# Reading a minibinder interface on ribosomal protein uS15

The target is the bacterial small ribosomal subunit protein uS15.

Target sequence: MYLDAAKKQEIFEKYGKSNTDTGSAEAQIALFSYRISHLTEHLKLNRKDYSTERALTTLVGKRRALLNYLKNRDIERYRAIVKALGLRK

Starting binder: DESIGKQISLDLGGDNYAVNVISPDGESLLLLAVKEKSGRRRPFLVWFDKNDKESIKKAREELKEKIKEAKEEDEDLKDVEIDVDEIFEEIEEN

A model of the two together, with the target as the first chain:
């Protein structure tokens, strides 16, 4: 498992709204983005790993749903996390 | 943040589909995740070189063909409108 507790905690500290805000939309979007990148690198070397394809597809969908939720709830937070993560529109 | 890498998450499709371009060092992956009536998401993947216009052109045509074939075989996808040209226009602008 490439995502250990230390890496997850690092992401939540960097993108969370508080030290106890492990469920913030920003922290979750960042966590999905990290997982998406990692699985894509794996898939680049293992093009026929359909289990990884499925996992990647799920993460992309979840991140999009969460980005849409944030955009509708607080457009400035949405813009900030998009900029902070380098997610182009 | 280098651990996340360069990614594009297009603001297209609303809840009906999601489009992402993941550009790790070298080849880029376009992943289109279409929400089926069941709620499951069906993937369409195309690999391309973001710096090669002919590669982008080929990827655009490949994606169109994959969607067309899937719609012929899957009633759950038949009514989902996917504007592939809009997707690639946004990719080339970003």
């Amino acid at each position: 498992m490439y995502l250990d507790a230390a890496k997850k905690q690092e992401i939540f500290e960097k993108y969370g709204k508080s030290n106890t805000d492990t469920g913030s939309a920003e922290a979750q979007i960042a966590l999905f983005s990290y997982r998406i990148s990692h699985l894509t690198e794996h898939l680049k070397l293992n093009r026929k790993d359909y289990s990884t394809e499925r996992a990647l597809t799920t993460l992309v969908g979840k991140r999009r749903a969460l980005l849409n939720y944030l955009k509708n709830r607080d457009i400035e937070r949405y813009r900030a996390i998009v900029k902070a993560l380098g997610l182009r529109k | 943040d280098e651990s996340i890498g360069k990614q594009i998450s297009l603001d297209l499709g609303g809840d009906n589909y999601a489009v992402n371009v993941i550009s790790p060092d070298g080849e880029s992956l376009l992943l289109l995740a279409v929400k089926e009536k069941s709620g499951r998401r069906r993937p369409f993947l195309v690999w391309f070189d973001k710096n090669d216009k002919e590669s982008i052109k080929k990827a655009r045509e490949e994606l169109k063909e994959k969607i067309k074939e899937a719609k012929e075989e899957d009633e759950d996808l038949k009514d989902v409108e996917i504007d592939v040209d809009e997707i690639f226009e946004e990719i080339e602008e970003n």

Every structure and outcome here is a computed prediction, not a measurement.

## 1. Position 9

Is binding diminished when the binder's serine 9 changes to lysine? Prediction: Yes, greatly.

Ser9, on the first strand, only grazes the target's Arg63, Leu67, Arg88 and Lys89. With lysine, the complex cannot be modelled reliably. A long, positive side chain probably suits these positive neighbors poorly. The starting design remains the reference.

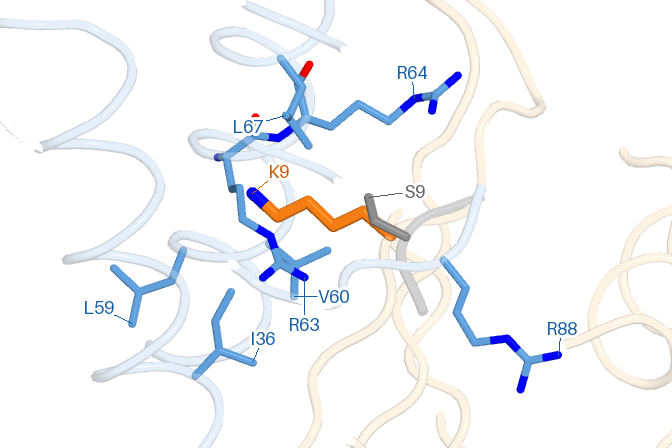
Serine 9 to lysine, laid onto the earlier pose near target Arg63, Arg64 and Arg88, with the old side chain gray, the new one orange and target residues blue. Here and below, any dashes link polar atoms that lie close in one sampled model; the discussion ignores those that don't recur across predictions.

## 2. Positions 31 and 41

Would changing leucine 31 to proline and arginine 41 to alanine be worthwhile for binding? Prediction: No, binding declines sharply.

The binder's Leu31, on the third strand, rests against the target's Leu56, Thr57 and Val60, while its Arg41, on the fourth, meets target Gly61. No dependable pose emerges for the variant. Proline lacks a backbone NH and often disrupts strands, but either change could be responsible.

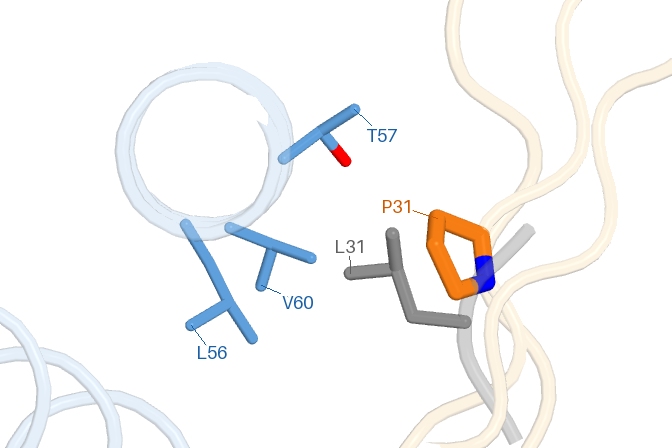
Leucine 31 to proline, with target Leu56, Thr57 and Val60.

## 3. Position 31

Does changing leucine 31 to arginine weaken binding? Prediction: Yes, severely.

Again the binder has no convincing placement. Arginine would bring a bulky, charged group to the largely nonpolar patch around the target's Leu56 and Val60, where leucine seems a better match.

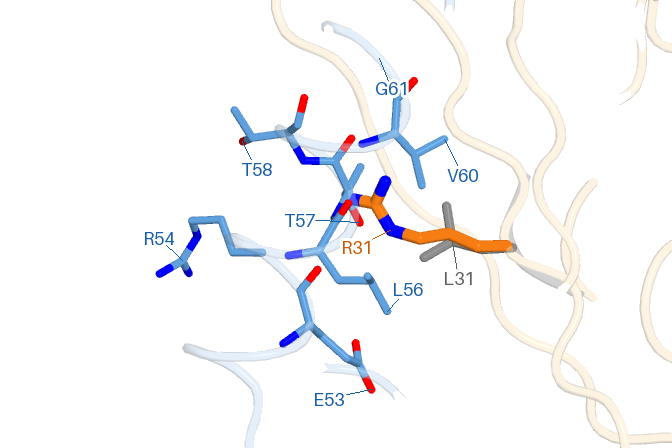
Leucine 31 to arginine, overlaid on the earlier pose beside target Leu56, Thr57 and Val60.

## 4. Positions 5 and 94

Can a variant changing glycine 5 to alanine and asparagine 94 to glutamine out-bind the reference? Prediction: Yes, it can.

In the binder's opening loop, Gly5 hardly reaches the target, whereas Ala5 makes a backbone hydrogen bond to target Ser37, replacing one from binder Ile4. At the binder's other end, Gln94 gives up asparagine's packing and backbone hydrogen bond with target Arg88. Binder Ser9 also gains hydrogen bonds to target Arg64.

Alanine may steady the loop, though the credit cannot be divided. Both changes enter the reference.

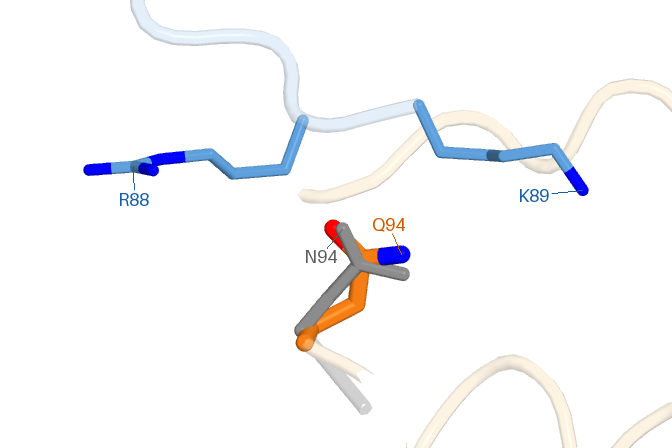
Asparagine 94 to glutamine, with target Arg88 and Lys89.

## 5. Positions 7 and 45

Should glutamine 7 to lysine and leucine 45 to isoleucine go into affinity maturation together? Prediction: No; they seem to undermine binding badly.

In the reference, binder Gln7 hydrogen-bonds to target Arg63, and binder Leu45 lies against target Glu53. The variant yields no trustworthy pose. Lysine cannot accept a hydrogen bond from arginine and would repel it, a plausible cause, although isoleucine may contribute.

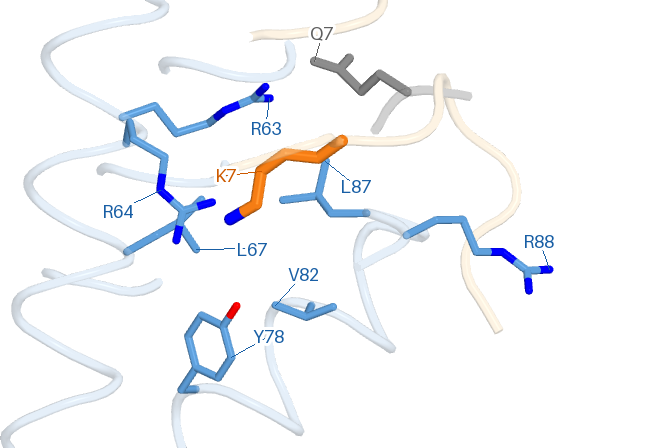
Glutamine 7 to lysine, placed on the earlier pose near target Arg63, Leu87 and Arg88.

## 6. Positions 33 and 43

Is binding diminished by changing alanine 33 to leucine and proline 43 to aspartate? Prediction: No, it is about the same.

The binder's Leu33 reaches target Val60, where alanine only brushed target Thr57. Its Asp43 keeps proline's contact with Thr57 and adds a hydrogen bond, but leaves target Glu53. Binder Ser9 and Leu10 lose hydrogen bonds to target Arg64, so gains and losses may cancel. The reference stays.

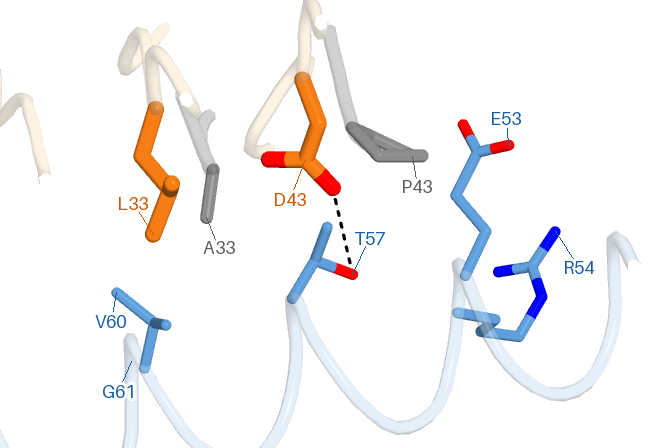
Proline 43 to aspartate and alanine 33 to leucine, with target Glu53, Thr57 and Val60.

## 7. Positions 31 and 33

If leucine 31 to tyrosine and alanine 33 to valine were adopted, would they be worth keeping? Prediction: No, binding declines.

Binder Tyr31 hydrogen-bonds to target Thr57 and still touches Val60, but loses leucine's contact with Leu56. Binder Val33 makes no lasting contact. The new polar bonds may be poor compensation for leucine's fit, though tyrosine is not tested alone.

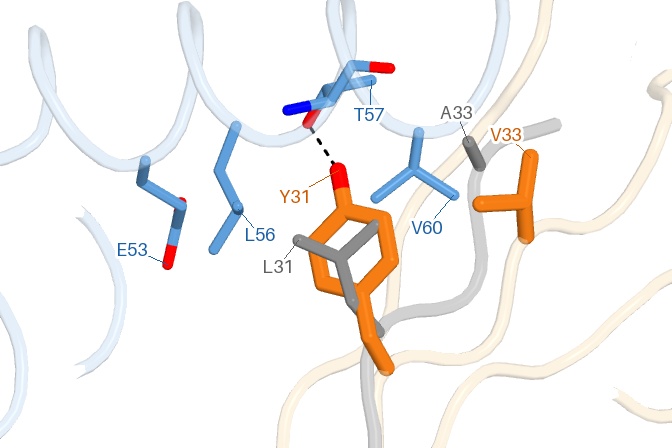
Leucine 31 to tyrosine and alanine 33 to valine, with target Leu56, Thr57 and Val60.

## 8. Position 9

Does changing serine 9 to alanine weaken binding? Prediction: No, it strengthens it.

Binder Ser9 hydrogen-bonds to target Arg64; Ala9 instead pairs backbone to backbone with target Arg88. Arg64 gains a salt bridge with binder Asp15, and binder Gln7 gains a hydrogen bond to target Ser37.

A small side chain without a hydroxyl may let the strand settle beside the target's tail, which also fits the poor result with long, charged lysine. This variant becomes the reference.

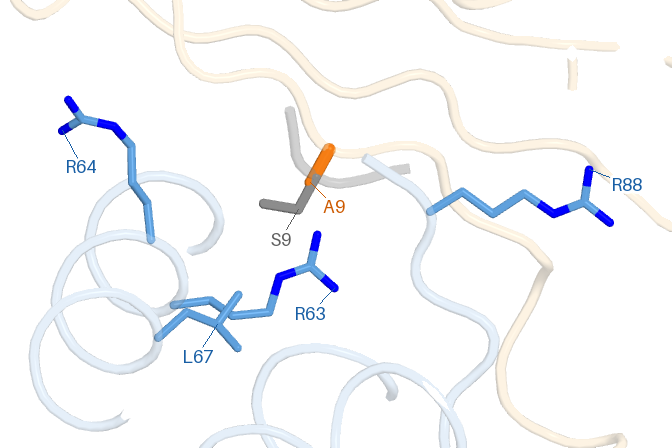
Serine 9 to alanine, with target Arg63, Arg64, Leu67 and Arg88.

## 9. Position 11

Can the aspartate 11 to tyrosine variant out-bind the reference? Prediction: No, it falls short.

On the binder's first strand, Asp11 lies against target Arg64 and forms a salt bridge with it. Tyrosine keeps only the packing, and binder Gln7 loses its backbone pairing with target Arg88. The bulky ring may be nudging the strand out of place.

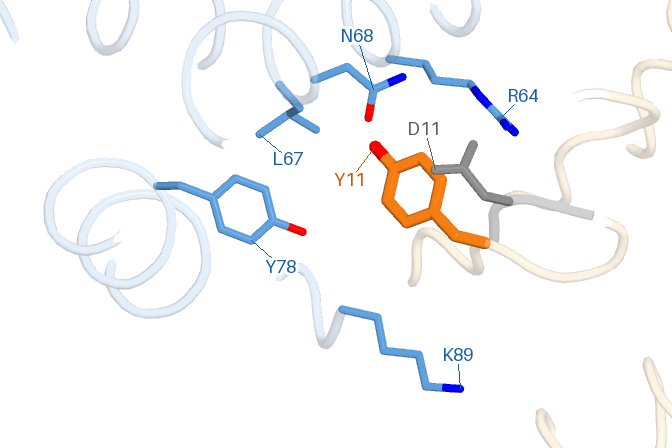
Aspartate 11 to tyrosine, with target Arg64, Leu67 and Asn68.

## 10. Position 11

Should aspartate 11 to asparagine go into affinity maturation? Prediction: Optional; binding seems unaffected.

Binder Asn11 still leans on target Arg64, with a hydrogen bond replacing the salt bridge. The negative charge appears dispensable, so its loss alone probably does not explain the tyrosine result. The reference keeps aspartate.

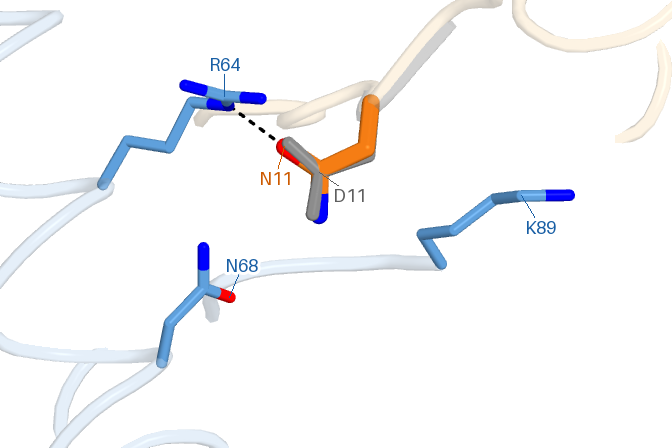
Aspartate 11 to asparagine, with target Arg64, Asn68 and Lys89.

## 11. Positions 1 and 31

Is binding diminished by changing aspartate 1 to valine and leucine 31 to tyrosine? Prediction: Yes, diminished.

Binder Asp1 sits near the like-charged target Glu10, while valine settles against the target's Lys14 and Tyr15. That looks helpful, but binder Tyr31 again trades target Leu56 for Val60, and binder Tyr17 loses contacts with target Thr57 and Gly61. Tyr31, shared with variant 7, is the likelier cause.

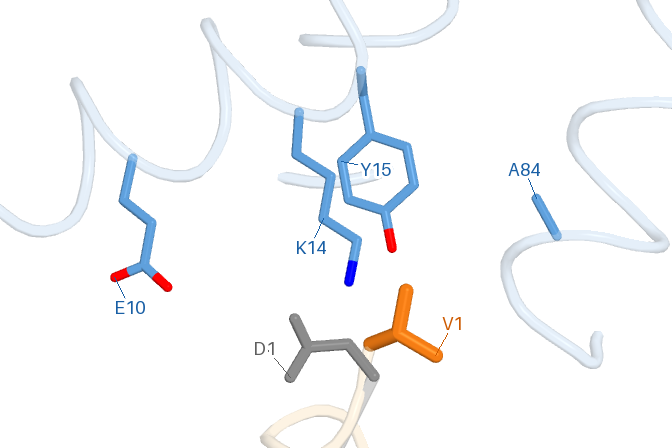
Aspartate 1 to valine, with target Glu10, Lys14 and Tyr15.

## 12. Positions 6 and 11

Would lysine 6 to tyrosine with aspartate 11 to asparagine be worth adopting? Prediction: Not especially; binding barely changes.

The binder's loop residue Lys6 rests against target Arg88 despite their like charges. Tyrosine keeps that contact and adds a hydrogen bond, while binder Asn11 meets target Arg64 as before. Since asparagine alone makes little difference, removing this repulsion apparently gains little. Neither change is kept.

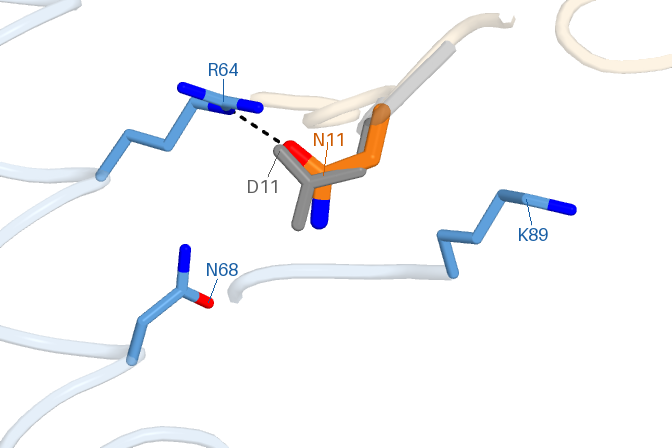
Aspartate 11 to asparagine, shown with target Arg64, Asn68 and Lys89.

## 13. Positions 11 and 23

Does changing aspartate 11 to lysine and serine 23 to leucine weaken binding? Prediction: No, binding looks unaffected.

Binder Lys11 has no steady target contact, and binder Asp15 also loses its salt bridge to target Arg64. On the binder's second strand, Leu23 swaps serine's hydrogen bond to target Glu41 for packing against Thr40, Glu41 and Lys44. The packing may offset the losses, or those bridges may matter little. The reference stays.

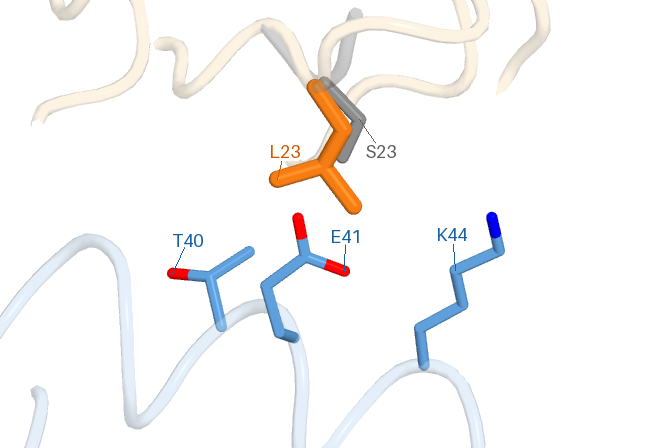
Serine 23 to leucine, with target Thr40, Glu41 and Lys44.

## 14. Position 31

Can the leucine 31 to tryptophan variant out-bind the reference? Prediction: No, it falls far short.

Binder Trp31 hydrogen-bonds to target Thr57 and touches Val60, but misses Leu56. As in variant 11, binder Tyr17 loses its contacts with target Thr57 and Gly61. With only one change here, the inference is firmer: a large ring seems to fit poorly and disturb its neighbors.

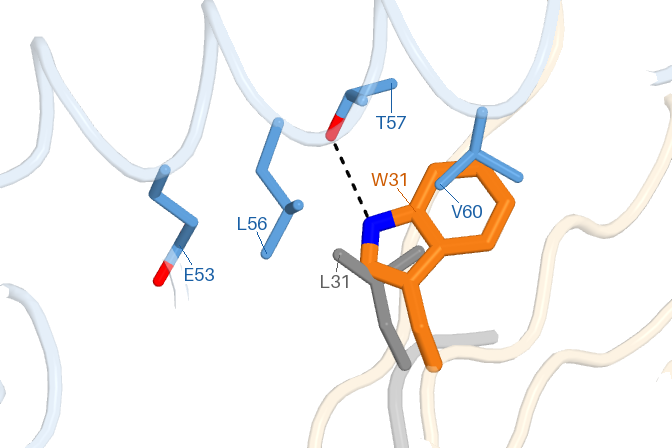
Leucine 31 to tryptophan, with target Leu56, Thr57 and Val60.

## 15. Position 3

Should serine 3 to glutamate go into affinity maturation? Prediction: Optional; binding seems much the same.

In the binder's opening loop, glutamate turns serine's hydrogen bond with target Lys7 into a salt bridge and keeps the contact with target Tyr34. Salt bridges at an interface edge often add little because water competes for both partners. Serine stays.

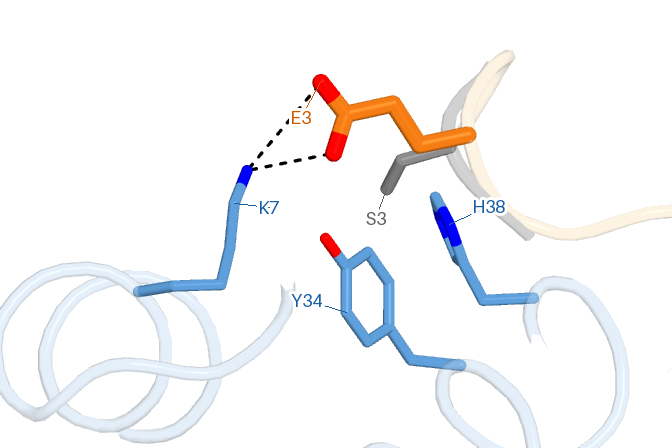
Serine 3 to glutamate, with target Lys7, Tyr34 and His38.

## 16. Positions 6 and 7

Is binding diminished by changing lysine 6 to aspartate and glutamine 7 to leucine? Prediction: Yes, drastically.

Binder Gln7 hydrogen-bonds to the target's Ser33, Ser37, Arg63 and Arg88, whereas Leu7 merely rests against Arg88. Binder Asp6 takes over the backbone pairing with Arg88 and forms a salt bridge with Arg63, while binder Ser3 loses target Lys7 and Tyr34.

The segment appears to have slipped. Losing glutamine's network is a plausible reason, but aspartate could also drive the shift.

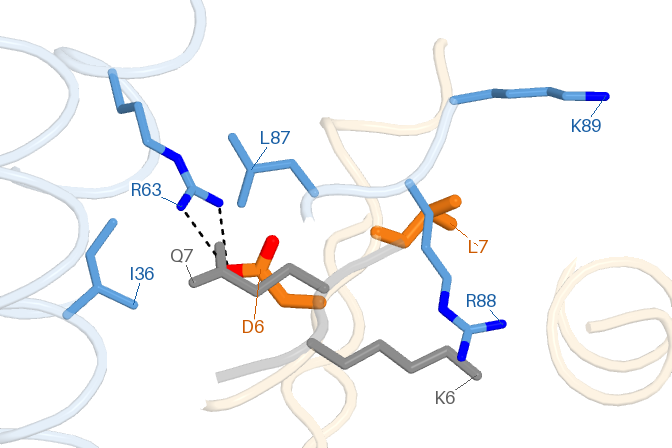
Glutamine 7 to leucine and lysine 6 to aspartate near target Ile36, Arg63 and Arg88, with the old binder laid onto the new pose.

## 17. Position 27

If glutamate 27 to methionine were adopted, would it be worth keeping? Prediction: Not especially; binding hardly moves.

On the binder's third strand, Glu27 forms salt bridges with the target's Lys44 and Arg47. Methionine loses both but still lies along Lys44, suggesting the charge contributes little. The reference is unchanged.

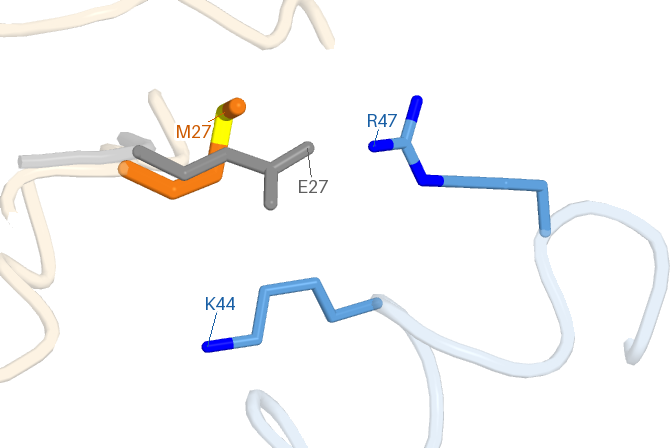
Glutamate 27 to methionine, with target Lys44 and Arg47.

## 18. Positions 8 and 27

Does changing isoleucine 8 to leucine and glutamate 27 to leucine weaken binding? Prediction: No, it looks about the same.

Binder Leu8 sits against target Arg88 as isoleucine does. Binder Leu27, like methionine, keeps the contact with target Lys44 without the salt bridges. Preserved packing may be enough at both sites. Neither change is carried forward.

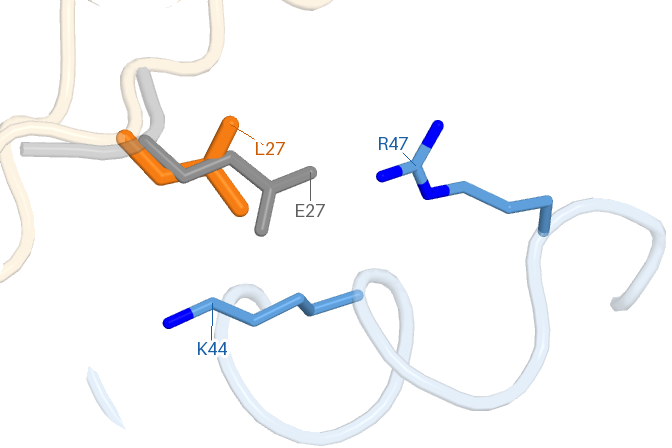
Glutamate 27 to leucine, with target Lys44 and Arg47.

## What uS15 wants from a binder

The best design is variant 8, combining glycine 5 to alanine, serine 9 to alanine and asparagine 94 to glutamine. It is predicted to bind far better than the starting design, with a confidently modelled interface.

Final binder: DESIAKQIALDLGGDNYAVNVISPDGESLLLLAVKEKSGRRRPFLVWFDKNDKESIKKAREELKEKIKEAKEEDEDLKDVEIDVDEIFEEIEEQ

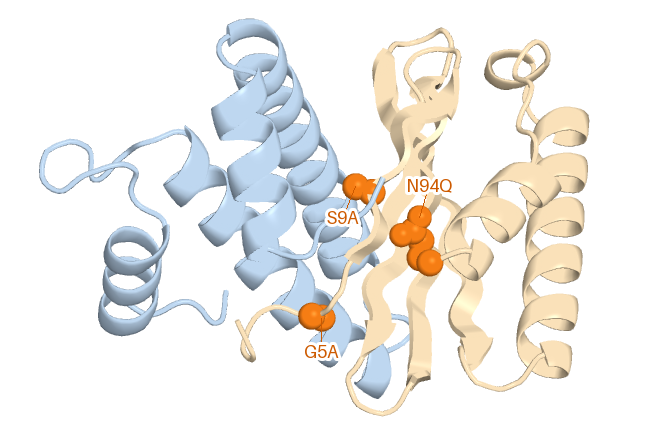
The final complex, with the target pale blue, the binder pale orange and side chains that differ from the start as orange spheres.

The predictions favor a binder sheet lying across the target's helices, with its first strand paired to the backbone of target Arg88. Along that strand, they favor small, nonpolar alanine at position 9. They also support glutamine at 7, bonding to target Ser33, Ser37 and Arg63, although its replacements come only alongside other changes. Binder Ala5 and Gln94 are favored as a pair.

At binder position 31, the preference is for leucine against target Leu56 and Thr57. The binder's Tyr17, near target Val60, and Trp47, against target Thr40, Leu43, Lys44 and Arg47, also make broad contacts, but neither is varied.

Binder positions 3, 11 and 27 look more forgiving, and their salt bridges bring little predicted benefit. The changes to avoid are lysine at 9, tyrosine at 11, and arginine or aromatic rings at 31, with proline there also suspect. Overall, the predictions favor side chains that fit and preserve backbone pairing over added bulk or charge.